# A nanobody against a response regulator receiver protein

The target is a response regulator receiver protein from Chroococcales, possibly one domain of it.

Target sequence: MAGKRVLVIDDDNGIREIIQVTLEIVAGWEVITASSGKEGIVKAQKEQPDLIILDFMMPELDGKATFKQLQANTQTHHIPTIFLTAREVNHEEEELMSSGITGIIHKPFDPPELVRKIEHFLHW

The starting binder was a nanobody, numbered here sequentially rather than by an antibody scheme.

Starting sequence: DVQLQESGGGLVQAGGSLRLSCAASGSTSSIWARGWWRQAPGKEREFVARIFSDGDTGLADSVKGRFTISIDSAENTLALQMNRLKPEDTAVYYCFALSTPVYWGQGTQVTVSS

Modelled complex:
């Protein structure tokens, strides 16, 4: 009965809370949160989640830089990562997909779409 | 605001069936998911089943094939049909309605005896 463990890295308290409540309540997954890229990297290594949901735009260490560090670390490079992005960034989207991310979810999102897209991307 | 009222709990022998209901009232047009969680004595709460407003369903692995979730939108009533019940299904079952925020019912006891 073990559910999935999902790490959500987003500096916006409201978005982080909405994602956590949605995934925990609607899918029964365990959610771990981080409010910064640095905190997220530490928790990804420590907690070994089944999925990282990573906000693209964050202060100091943004999502792209955070992902590069996760990829460079042998203890976390295997963990699937989905970006959250606020806008259509079609050119950058192609670069991100070729960089090894598992998927992209655009904000704003309807909560059911969040769950369905994760299930689709991860085959869960 | 949304108010949820569970019903249908009770005592049933292993192998039996039970149907839980959860009536929703209040501002229900903003609900995009409904479902059930349960908590057995001394255990953490666990997800049982959900249904999205478009009818898409999801169930925990432990109940797949035995439980069915449905909603009667005309009556604004969520149902959980529980078949082939086992003693490990014994728990308090809580319905939820997810909007912003999450609303919970008060729970209904289900006891499955061997």
């Amino acid at each position: 009965m073990a559910g999935k463990r999902v790490l959500v890295i987003d500096d916006d308290n409201g978005i982080r809370e909405i994602i956590q409540v949605t995934l925990e309540i609607v899918a029964g997954w365990e959610v771990i949160t981080a409010s910064s890229g640095k905190e997220g990297i530490v928790k990804a290594q420590k907690e070994q989640p089944d999925l990282i949901i990573l906000d693209f735009m964050m202060p100091e260490l943004d999502g792209k830089a955070t992902f590069k560090q996760l990829q460079a670390n042998t203890q976390t490079h295997h963990i699937p990562t989905i970006f959250l992005t606020a806008r259509e960034v079609n050119h950058e989207e192609e670069e991100l997909m070729s960089s090894g991310i598992t998927g992209i979810i655009h904000k704003p999102f309807d909560p059911p779409e969040l769950v369905r897209k994760i299930e689709h991307f991860l085959h869960w | 605001d949304v108010q949820l009222q569970e019903s249908g709990g009770g005592l049933v022998q292993a192998g039996g069936s039970l149907r839980l209901s959860c009536a929703a009232s209040g501002s229900t047009s903003s609900i995009w998911a409904r479902g059930w969680w349960r908590q057995a004595p001394g255990k953490e709460r666990e997800f049982v089943a959900r249904i999205f407003s478009d009818g898409d369903t999801g169930l925990a692995d432990s109940v797949k094939g035995r439980f069915t979730i449905s909603i009667d939108s005309a009556e604004n009533t969520l149902a959980l049909q529980m078949n082939r019940l086992k003693p490990e299904d014994t728990a308090v079952y809580y319905c939820f309605a997810l909007s912003t925020p999450v609303y919970w019912g008060q729970g209904t006891q289900v006891t499955v005896s061997s």

The site comprised the target's helical residues V21, T22, E24, I25, V26, A27, P111, P112, V115, R116 and E119, plus M1, A2 and G28 in loops. Nothing was measured at the bench: structures were predicted, and each effect was judged by a computed interface score. Each trial mutated the incumbent, the best binder so far.

## CDR2 beside the target's V115 and R116

Trial 1 combined F52→T and D54→N, and predicted affinity fell sharply. F52 had rested on the target's V26, P112, V115 and R116, while D54 formed a salt bridge with that arginine. With both ring and charge removed, the binder could not be placed reliably, and neither mutation could be blamed alone.

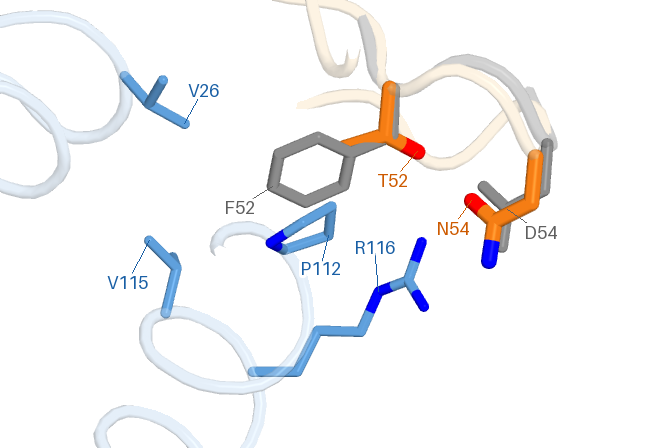
F52→T and D54→N overlaid on the earlier pose near target V26, P112, V115 and R116, with old side chains gray, new ones orange and target residues blue. In every panel, a dashed line is a polar contact in that particular model; the text goes by what most predictions agree on, which may be fewer bonds.

Trial 2, F52→Y, was predicted to be deleterious. Tyrosine kept the target's V26, P112 and R116 but lost V115, suggesting that a hydroxyl fitted poorly on this largely nonpolar patch.

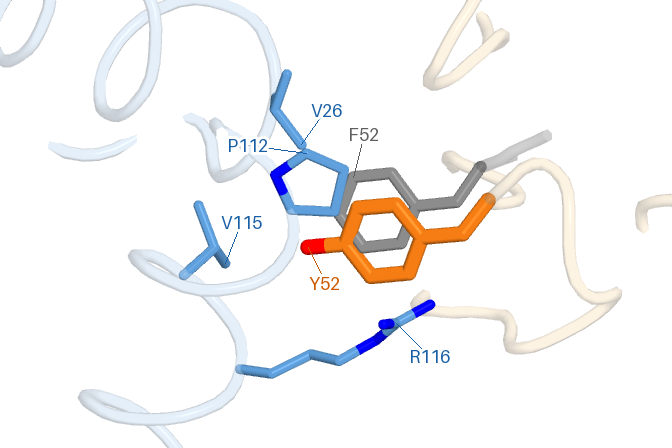
F52→Y beside target V26, P112, V115 and R116.

## The binder's loops around the target's V26

In trial 3, L98→F in CDR3 improved the modelled interface. Leucine had only grazed the target's V21, T22 and V26; phenylalanine packed against them and reached I25 and P111, while the binder's A33 gained contact with V26. The broader ring probably covered this hydrophobic surface better. F98 was carried forward.

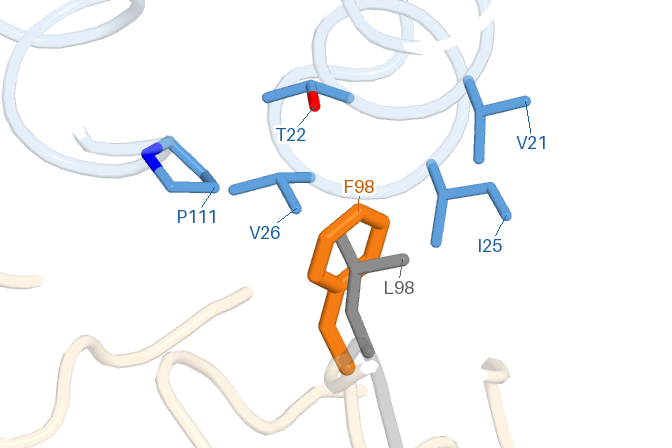
L98→F among target V21, T22, I25, V26 and P111.

Trial 4 paired A33→L in CDR1 with F98→L and was far inferior by the score. No dependable pose remained. Besides surrendering the ring, it enlarged an alanine lying against the target's V26. The variant differed from the start only by L33, so crowding there was plausible.

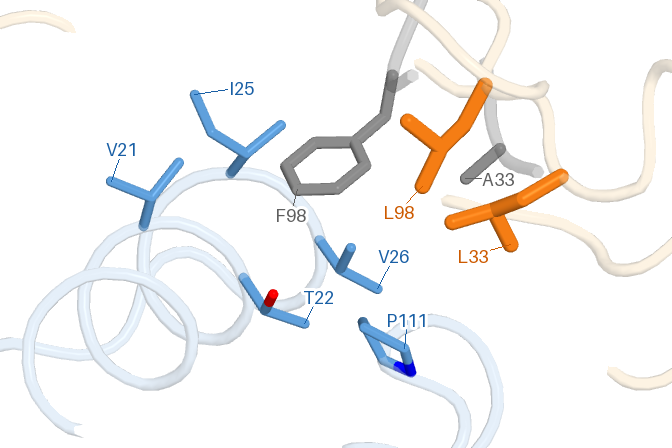
F98→L and A33→L near target V21, T22, I25, V26 and P111.

With D56→Y in CDR2, trial 5 had higher predicted affinity. Aspartate's salt bridge to the target's R116 gave way to tyrosine packing against that arginine and hydrogen bonding to E119, perhaps a better match for the oppositely charged pair. The binder's W32 gained contact with target T22 and V26, and R50 bonded to V26's backbone, although F98 lost P111. Y56 joined the incumbent.

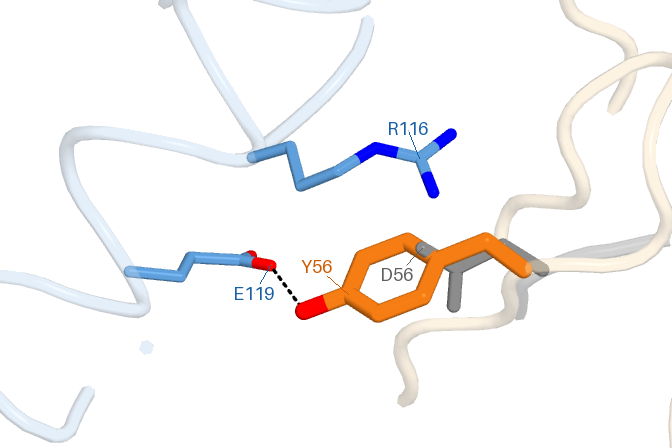
D56→Y beside target R116 and E119.

Trial 6 introduced D54→G and F98→L, and the modelled interface deteriorated severely, leaving no credible pose. The pair removed a salt bridge to the target's R116 and the ring covering V21, T22, I25 and V26. Their separate costs were unresolved.

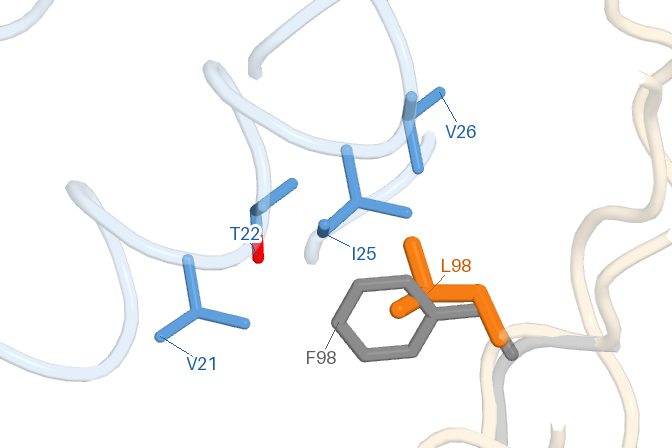
F98→L overlaid on the earlier pose near target V21, T22, I25 and V26.

Trial 7, A33→M with F96→W in CDR3, was predicted to be strongly deleterious. A33 had touched the target's V26, and F96 both I25 and V26. The variant had no trustworthy placement; either larger side chain might have overcrowded the patch.

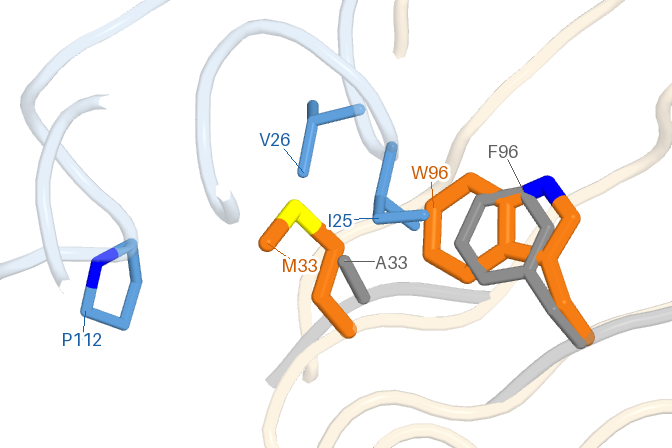
F96→W and A33→M near target I25, V26 and P112.

## The site's charged edge and hydrophobic centre

Y56→G in trial 8 lowered predicted affinity. Glycine scarcely reached the target's R116 and lost the hydrogen bond to E119, though the binder's W37 gained contact with E24. This supported a role for the tyrosine side chain itself, beyond the removal of aspartate's charge.

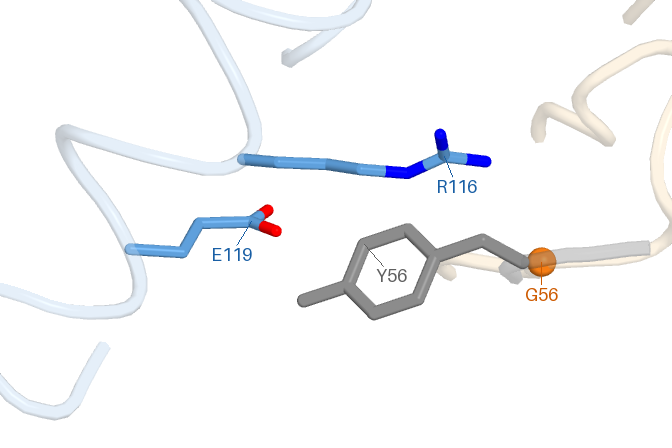
Y56→G beside target R116 and E119.

Trial 9 made F96→L, and predicted affinity decreased greatly. Where phenylalanine had covered the target's I25 and V26, leucine only brushed I25. The binder's W32, F47 and F98 also lost target T22, V26 and V21, respectively, suggesting that the ring helped seat the surrounding interface.

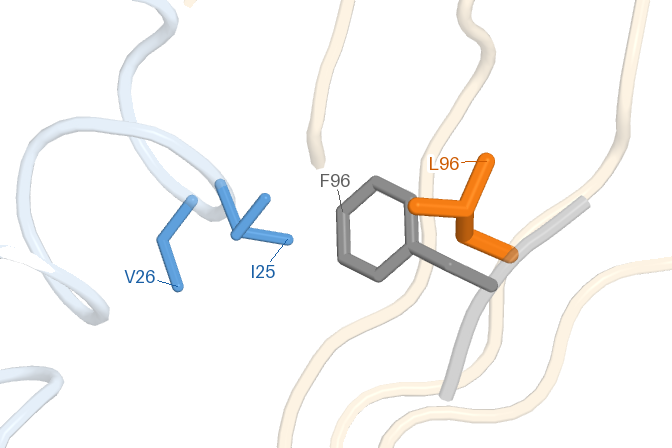
F96→L beside target I25 and V26.

## The periphery and the CDR3 contact surface

Trial 10 combined L59→F in CDR2 with P101→A in CDR3 and was superior by the score. L59 had grazed the target's M1, whereas F59 held no lasting contact, and position 101 had none before or after. The binder's W32 lost target T22. These contacts did not explain the gain, and neither mutation was tested alone. Both were kept.

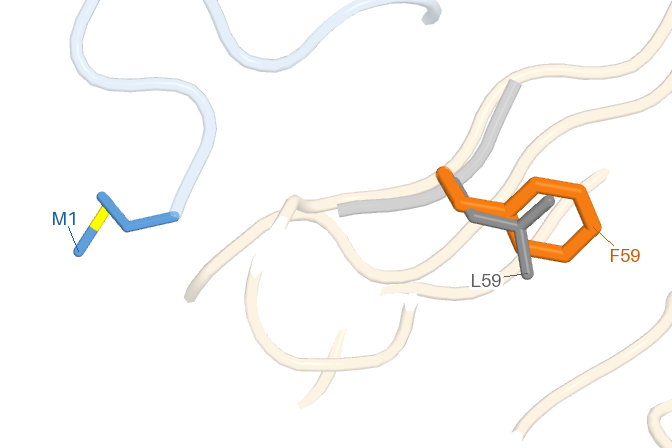
L59→F near target M1.

In trial 11, F96→Y and F98→Y made the modelled interface deteriorate markedly. Y96 kept the target's I25 but lost V26; Y98 kept V21 and V26 but lost I25. Hydroxyls are costly to bury without partners, which may have counted against either ring or both.

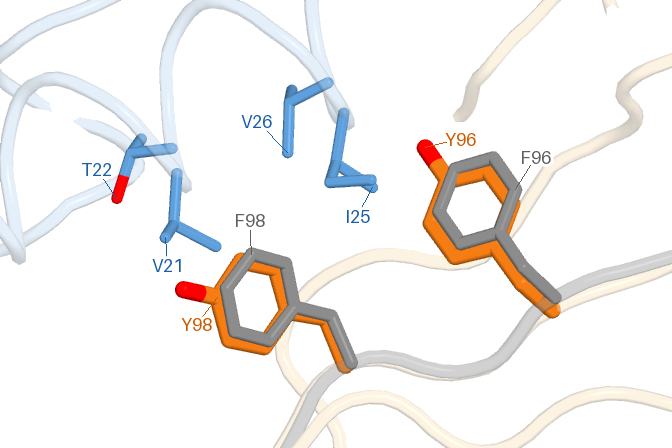
F98→Y and F96→Y near target V21, T22, I25 and V26.

## Polar contacts and their aromatic neighbours

Trial 12, R50→Y in CDR2, gave much lower predicted affinity. Arginine had packed against the target's V26, hydrogen bonded to its backbone and formed a salt bridge with E119. Tyrosine yielded no reliable pose, probably because it lacked that combination of flexible reach and positive charge.

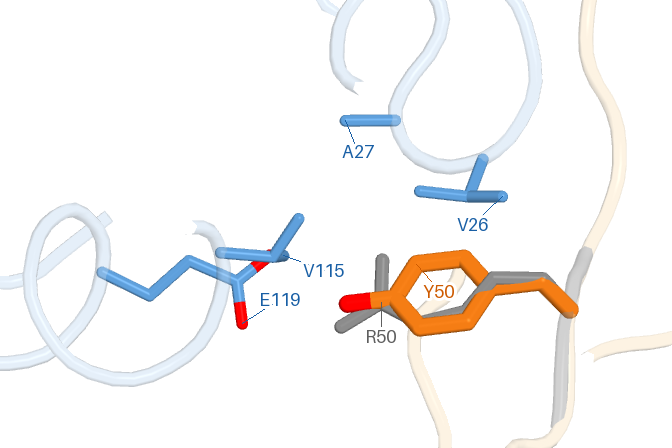
R50→Y overlaid on the earlier pose near target V26, A27, V115 and E119.

Trial 13 joined A33→L to D54→F and was predicted to be highly deleterious. It added bulk where alanine had lightly touched the target's V26 and removed the salt bridge to R116. Either could have accounted for the uncertain pose.

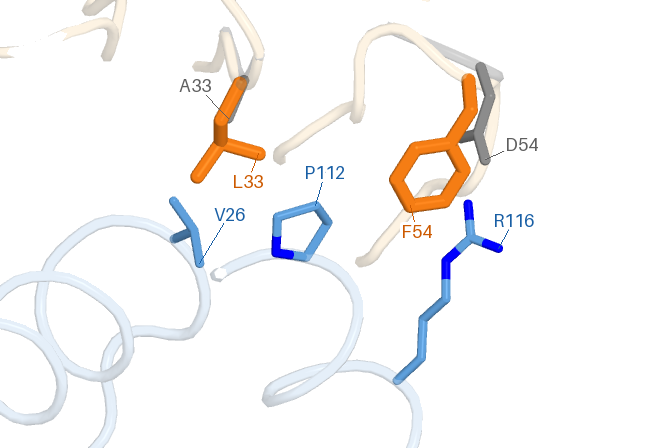
A33→L and D54→F overlaid on the earlier pose near target V26, P112 and R116.

D54→E, in trial 14, was inferior by the score. Glutamate preserved the salt bridge to the target's R116, so the contacts offered no clear explanation. Its extra length may have made the geometry less favourable.

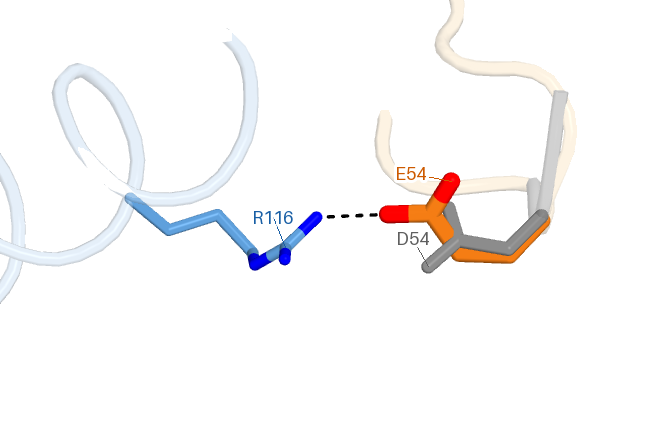
D54→E beside target R116.

Trial 15 made D54→S, and predicted affinity decreased. Serine lost the bridge to the target's R116 and formed no persistent contact in its place. Together with the glutamate result, this suggested that both charge and length mattered.

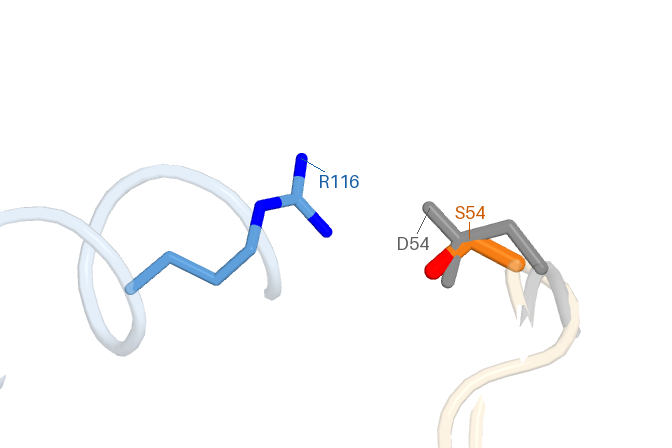
D54→S beside target R116.

With F98→S in trial 16, the modelled interface deteriorated greatly. The ring's packing on the target's V21, I25 and V26 shrank to a faint touch on V26. The binder's A33 gained contact with that valine, but F47 lost it. Serine was presumably too small and polar to cover the surface.

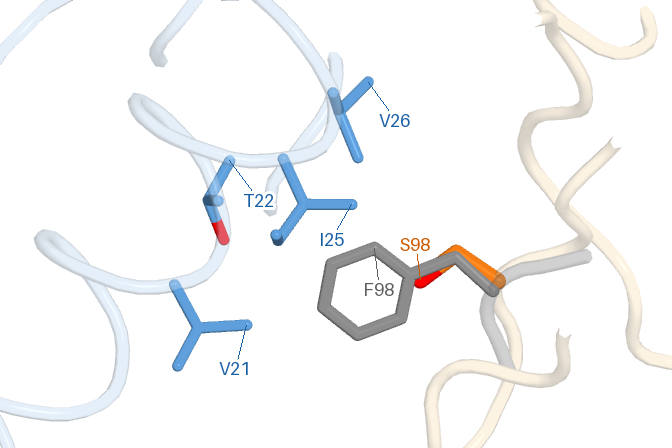
F98→S near target V21, T22, I25 and V26.

Trial 17, F52→E, was far inferior by the score. Glutamate formed a salt bridge with the target's R116 but gave up packing on V26, P112 and V115. The binder's F96 also lost V26, while D61 reached target M1. The new charge pair apparently could not replace hydrophobic coverage.

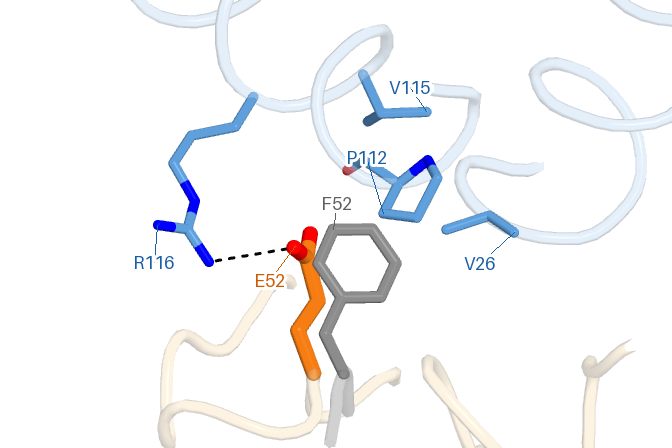
F52→E among target V26, P112, V115 and R116.

In trial 18, R50→F reduced predicted affinity steeply. As with tyrosine, no convincing pose emerged. Phenylalanine could supply neither arginine's hydrogen bond to the target's V26 backbone nor its salt bridge to E119, the likely reason for the drop.

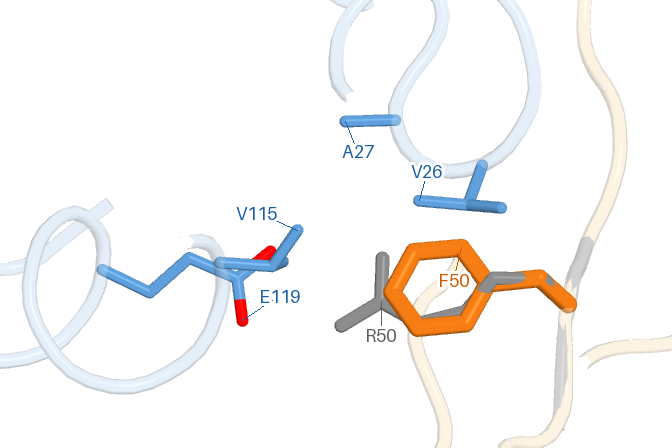
R50→F overlaid on the earlier pose near target V26, A27, V115 and E119.

## What this target wants from a binder

The best design came from trial 10 and carried D56→Y, L59→F, L98→F and P101→A. It was far superior to the start by the score, with a confidently predicted interface.

Final sequence: DVQLQESGGGLVQAGGSLRLSCAASGSTSSIWARGWWRQAPGKEREFVARIFSDGYTGFADSVKGRFTISIDSAENTLALQMNRLKPEDTAVYYCFAFSTAVYWGQGTQVTVSS

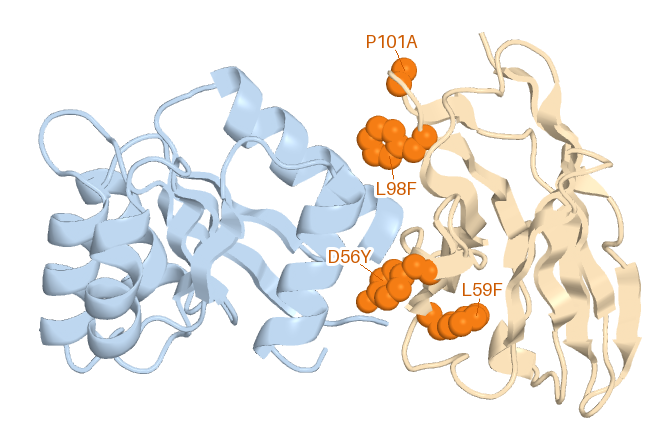
The final complex, with the target pale blue, the binder pale orange and side chains differing from the start as orange spheres.

The predictions favoured aromatic coverage centred on the target's I25 and V26, with phenylalanine at binder positions 52, 96 and 98. The binder's W32, W37, F47, V102 and W104 completed the packing, though none was mutated. At the charged edge, the preferred binder residues were R50 for the target's E119 and V26 backbone, D54 for R116, and Y56 for both R116 and E119. F59 and A101 were favoured only as a pair, for unclear reasons.

The predictions argued against shrinking or adding polarity to the rings at 52, 96 and 98, replacing R50 with an aromatic, lengthening or neutralising D54, and stripping away Y56's side chain. Enlarging A33 also looked risky, although it was always tried alongside another mutation.